# Tuning an antibody Fv against YN1551_2990

The target is UPF0248 protein YN1551_2990 from Saccharolobus islandicus.

Target sequence: MKIKDAVNMIRWEYREKIDDYVIIIIDRLTENGLKEISFSELDAVDNNYLYLKSEENTVIPLHRVLMIKRKSDNALIWKR

Starting Fv, with heavy (HC) and light (LC) chains each numbered sequentially: VH: QVQLVQSGAEVKKPGSSVKVSCKASGYTFTSYIISWVRQAPGQGLEYLGYITPDDGTTNYNDKFKGRVTITADKSTSTAYMELSSLRSEDTAVYYCARSAPYGPFKAFRVWGQGTMVTVSS VL: DVVMTQSPLSLPVTLGQPASISCRSSQSVTLDNGLTFLYWFQQRPGQSPRRLIYKVSNRSSGVPDRFSGSGSGTDFTLKISRVEAEDVGVYYCMQSLQSPPTFGQGTKLEIK

All structures and outcomes here are computed predictions, with no experimental confirmation.

## Mutant 1

Problem: Framework residue LC Tyr54 rests against target Ser54 and Glu55. What does LC Tyr54His do?

Solution: It ranks slightly worse, so the starting design remains the current lead. The smaller ring keeps Glu55 but loses Ser54, and LC Ser61 loses its side-chain hydrogen bond to Glu55. Either loss may explain the dip.

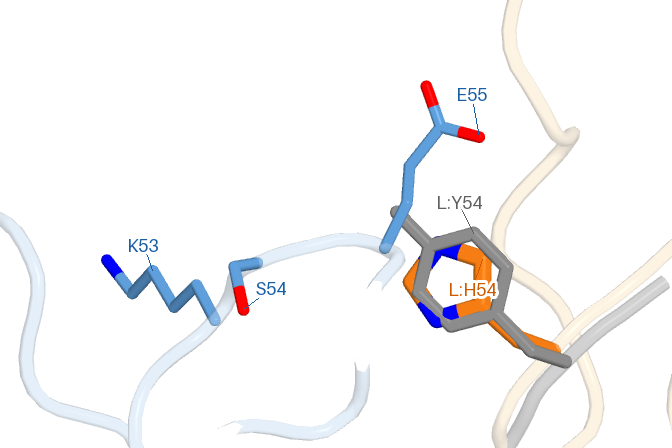
LC Tyr54His beside target Lys53, Ser54 and Glu55, with the old side chain gray, the new one orange and target residues blue. Here and below, any dashes link polar atoms that lie close in one sampled model; the text follows the consensus of the predictions, so the two can differ.

## Mutant 2

Problem: HC Pro101 has no lasting target contact, while LC Leu31 touches target Tyr51. How does HC Pro101Arg/LC Leu31Met fare?

Solution: It ranks about the same and is set aside. Methionine still meets Tyr51, while arginine lands near the target's positive Arg28 and Arg64. Contacts gained and lost elsewhere may cancel out.

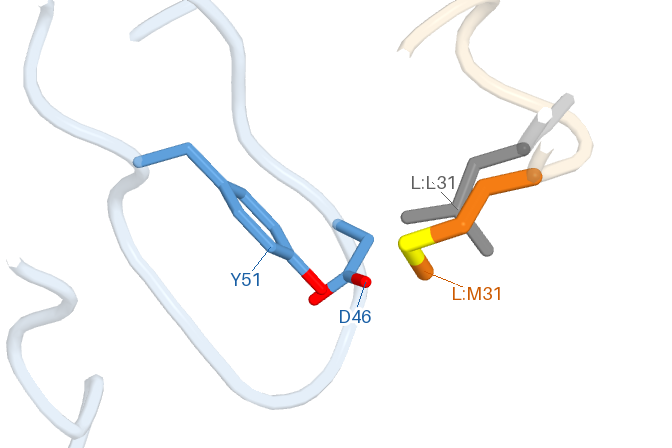
LC Leu31Met near target Asp46 and Tyr51.

## Mutant 3

Problem: HC Thr28 touches target Leu29, HC Ser31 grazes it, and HC Arg109 forms salt bridges with target Glu55 and Glu56. What follows from HC Thr28Tyr/Ser31Tyr/Arg109His?

Solution: Computed binding hardly moves, and the current lead stays. Both tyrosines lie against Leu29, and histidine hydrogen-bonds to the glutamates. Added packing and hydrogen bonding may offset the lost salt bridges.

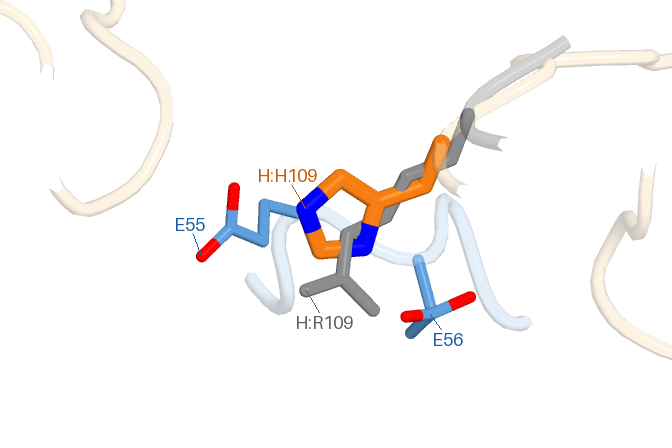
HC Arg109His with target Glu55 and Glu56.

## Mutant 4

Problem: HC Ala100 skims target Glu56, Asn57 and Thr58, LC Leu31 meets target Tyr51, and LC Ser99 has no stable partner. Where does HC Ala100Ser/LC Leu31Met/LC Ser99Asp rank?

Solution: It scores far below the current lead and is dropped. The antibody cannot be placed reliably on the target, so no contacts are available to explain why.

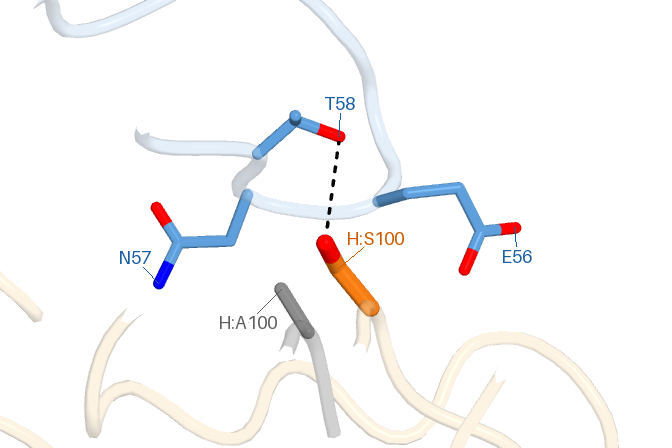
HC Ala100Ser with target Glu56, Asn57 and Thr58.

## Mutant 5

Problem: HC Thr30 lacks a regular partner, HC Tyr32 leans on target Glu56, and LC Ser61 hydrogen-bonds to target Glu55 through backbone and side chain. What does HC Thr30Glu/HC Tyr32Lys/LC Ser61Tyr do?

Solution: The ranking is essentially unchanged, and no swap is kept. Glutamate only brushes target Leu29, lysine only brushes Glu56, and tyrosine retains just the backbone bond. HC Asp54 loses its salt bridge to target Arg28, but new packing of HC Tyr102 against target Val59 and Ile60 may compensate.

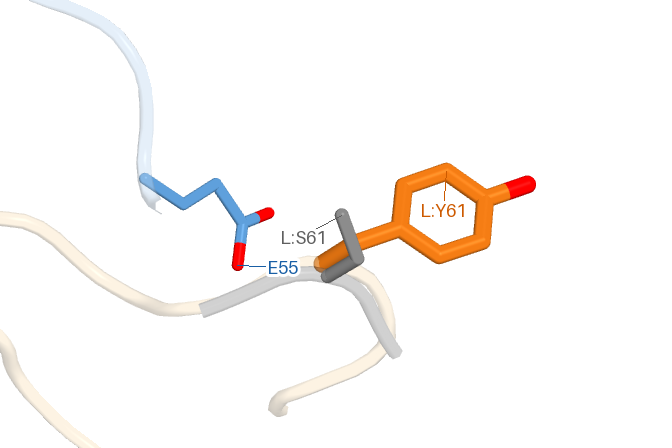
LC Ser61Tyr beside target Glu55.

## Mutant 6

Problem: HC Ala100 skims target Glu56 through Thr58, HC Phe105 lies against target Tyr49 and Tyr51, and LC Asn33 touches target Ala44. How does HC Ala100Ser/HC Phe105Leu/LC Asn33Phe compare?

Solution: Computed binding goes down sharply, and the mutant is discarded. No dependable bound structure emerges. Sharing HC Ala100Ser with mutant 4 makes that swap a suspect, though neither mutant isolates it.

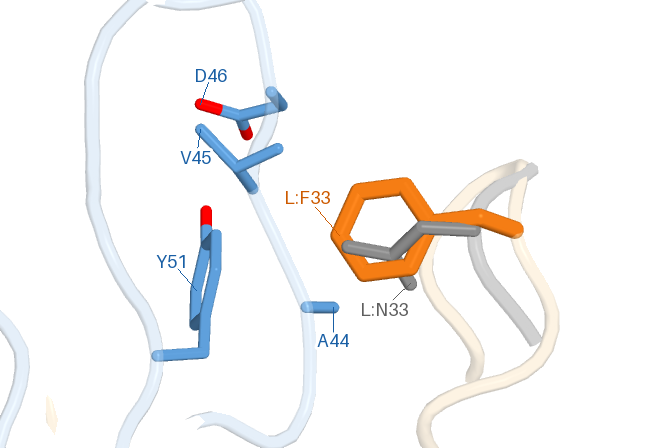
LC Asn33Phe near target Ala44, Val45, Asp46 and Tyr51.

## Mutant 7

Problem: HC Thr30 and HC Pro101 make no consistent target contact, and HC Pro104 grazes target Tyr49. What comes of HC Thr30Ile/Pro101Arg/Pro104Lys?

Solution: This mutant ranks better and becomes the current lead. Isoleucine and arginine both settle against target Leu29, and lysine lies along Tyr49. Arginine also forms a salt bridge with target Asp27, absent in mutant 2, which may offset repulsion from target Arg28 and Arg64. Covering the hydrophobic Leu29 plausibly helps too, but no single swap can be credited.

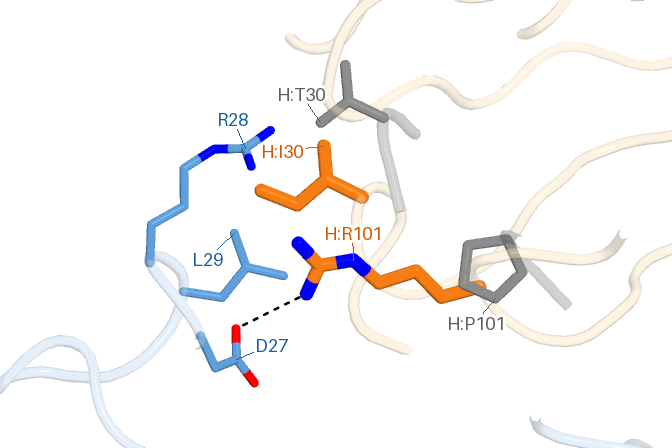
HC Thr30Ile/Pro101Arg with target Asp27, Arg28 and Leu29.

## Mutant 8

Problem: HC Asp54 pairs with target Arg28. HC Tyr102 covers target Val59, Pro61 and Arg64, hydrogen-bonding to the last, and LC Leu35 touches target Asp43, Ala44 and Tyr51. How does HC Asp54Asn/HC Tyr102Leu/LC Leu35Ile fare?

Solution: The combination is expected to reduce affinity and is not kept. Neutral asparagine gives up the salt bridge, leucine no longer reaches Arg64, and isoleucine loses Ala44. Releasing the target's arginines is a plausible cause.

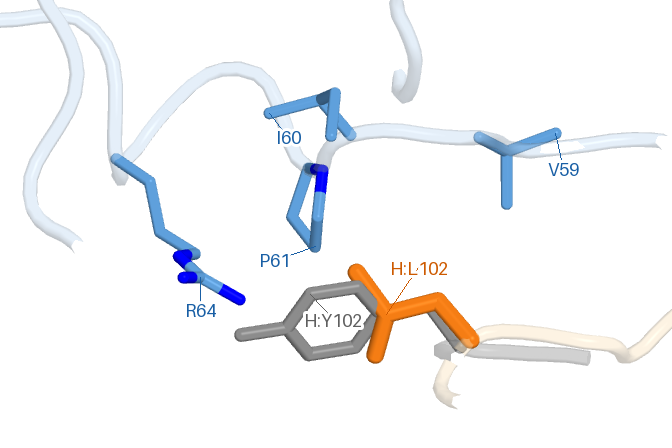
HC Tyr102Leu with target Val59, Ile60, Pro61 and Arg64.

## Mutant 9

Problem: LC Leu31 touches target Tyr51, while LC Leu97 has no lasting target contact. What does LC Leu31Met/Leu97Val do?

Solution: It scores slightly above the current lead and replaces it. Methionine meets Tyr51 as leucine does, and valine finds no partner, so the contacts leave this small gain unexplained.

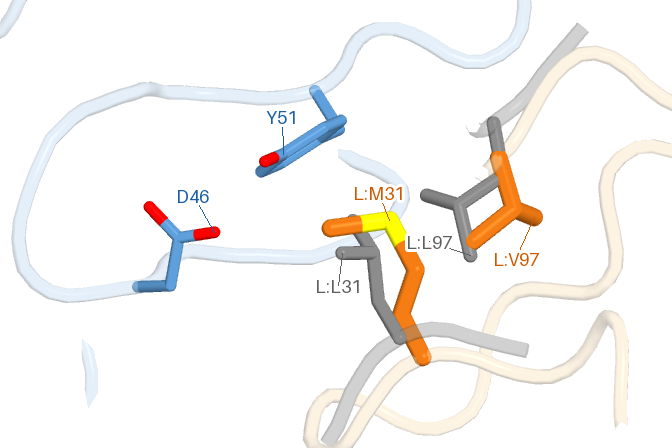
LC Leu31Met/Leu97Val with target Asp46 and Tyr51.

## Mutant 10

Problem: HC Tyr102 now spans target Val59, Ile60, Pro61 and Arg64, and HC Phe105 meets target Tyr51 and Val59. Where does HC Tyr102Gly/Phe105Leu rank?

Solution: It ranks worse, and the current lead stands. Glycine, lacking a side chain, merely grazes Val59, and leucine holds only Tyr51. Lost aromatic packing and the missing hydrogen bond to Arg64 probably account for the decline.

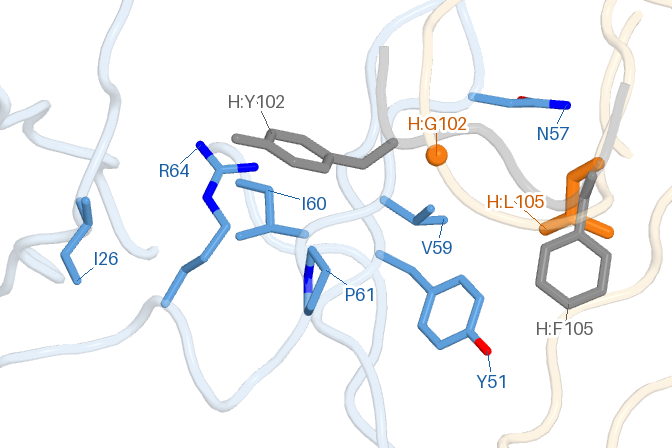
HC Tyr102Gly/Phe105Leu among target residues including Tyr51, Val59, Pro61 and Arg64.

## Mutant 11

Problem: HC Tyr102 covers target Val59 through Pro61 and Arg64, while LC Leu35 contacts target Asp43, Ala44 and Tyr51. What about HC Tyr102Gly/LC Leu35Ile?

Solution: Computed binding goes down, so neither swap is kept. Isoleucine preserves leucine's partners, whereas glycine gives up nearly all of tyrosine's. That points to the missing ring, although LC Met31 also slips off Tyr51 and LC Ser61 loses a hydrogen bond to target Glu55.

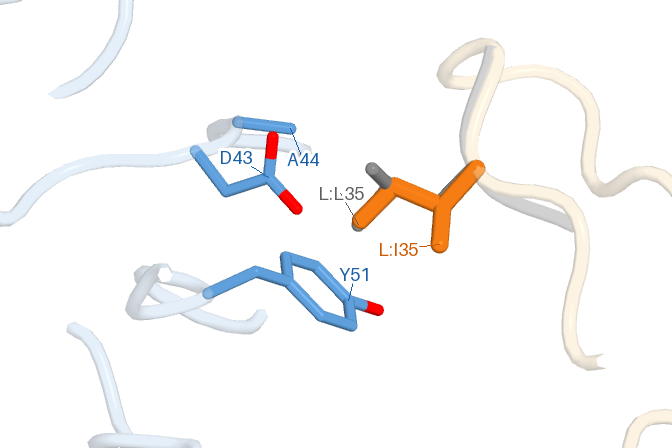
LC Leu35Ile beside target Asp43, Ala44 and Tyr51.

## Mutant 12

Problem: HC Ala100 now sits against target Glu56 and Thr58, and LC Asn33 touches target Ala44. How does HC Ala100Ser/LC Asn33Phe compare?

Solution: The pair is expected to hurt and is dropped. Serine trades alanine's packing for a hydrogen bond to the backbone of target Asn57. Phenylalanine reaches target Ala44, Asp46 and Tyr51, while LC Met31 loses Tyr51. Burying a hydroxyl may be costly, or the bulky ring may crowd its neighbor.

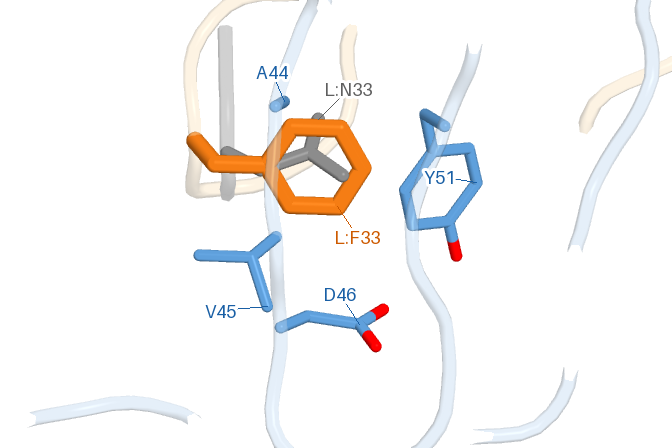
LC Asn33Phe with target Ala44, Val45, Asp46 and Tyr51.

## Mutant 13

Problem: HC Lys106, in CDR-H3, makes no sustained target contact. What does HC Lys106Pro do?

Solution: Computed binding goes up slightly, making this the current lead. Proline has no target partner either, but neighboring HC Phe105 regains target Tyr49. Proline's restricted backbone may hold the loop in a suitable shape.

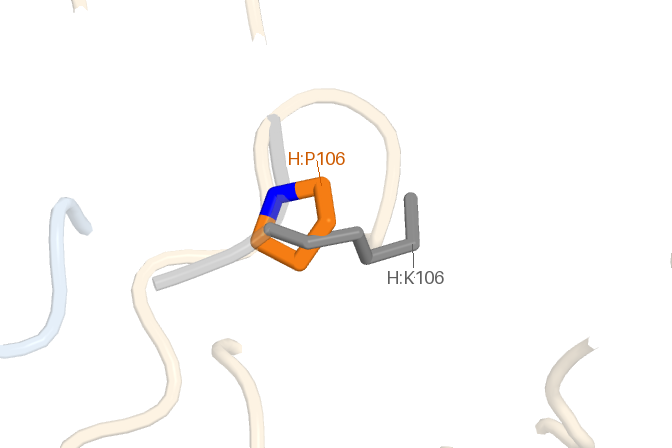
HC Lys106Pro, with no target residue near enough to draw.

## Mutant 14

Problem: HC Ser31, in CDR-H1, just brushes target Leu29. What follows from HC Ser31Met?

Solution: It scores about level with the current lead and is not adopted. Methionine reaches Leu29, but HC Ile30 loses it, and packing against target Tyr49 and Glu56 also thins. The swap seems to trade one contact for others.

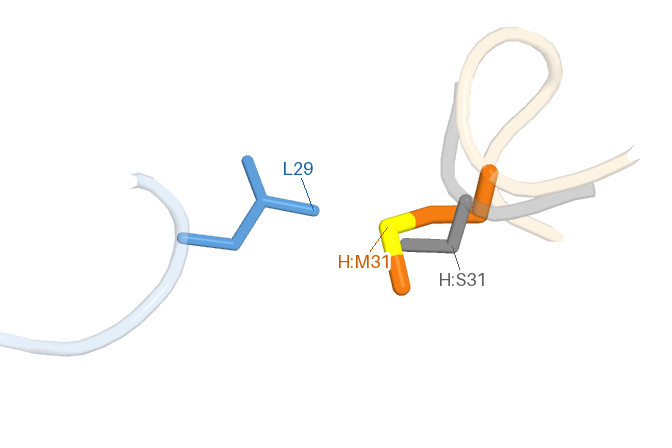
HC Ser31Met beside target Leu29.

## The resulting design and what the target wants

The best design is mutant 13, which carries HC Thr30Ile/Pro101Arg/Pro104Lys/Lys106Pro and LC Leu31Met/Leu97Val. It ranks far better than the start, and its interface is predicted with moderate confidence.

Final sequence: VH: QVQLVQSGAEVKKPGSSVKVSCKASGYTFISYIISWVRQAPGQGLEYLGYITPDDGTTNYNDKFKGRVTITADKSTSTAYMELSSLRSEDTAVYYCARSARYGKFPAFRVWGQGTMVTVSS VL: DVVMTQSPLSLPVTLGQPASISCRSSQSVTMDNGLTFLYWFQQRPGQSPRRLIYKVSNRSSGVPDRFSGSGSGTDFTLKISRVEAEDVGVYYCMQSVQSPPTFGQGTKLEIK

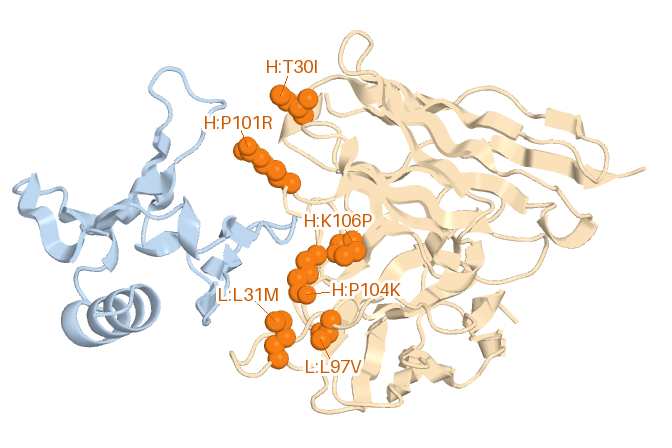
The whole final complex, with the target pale blue, the binder pale orange and side chains changed from the start as orange spheres.

The predictions favor aromatic side chains in CDR-H3: HC Tyr102 over target Val59, Pro61 and Arg64, and HC Phe105 against target Tyr49 and Tyr51, perhaps steadied by HC Pro106. Hydrophobic LC Met31, Leu35 and Phe37 also surround target Tyr51. At target Leu29, they favor hydrophobic HC Ile30 together with HC Arg101, which pairs with target Asp27; both arrive alongside HC Lys104.

Complementary charges complete the modelled interface. HC Arg98 and Arg109 pair with target Glu56, LC Arg51 with target Glu55, LC Lys55 with target Asp43, and HC Asp54 with target Arg28.

The predictions disfavor shrinking HC Tyr102 or Phe105, as well as HC Ala100Ser, HC Asp54Asn, LC Asn33Phe and LC Leu35Ile, though all of these appear only in combinations. LC Tyr54His is slightly unfavorable on its own, and extra bulk at HC position 31 brings no predicted gain.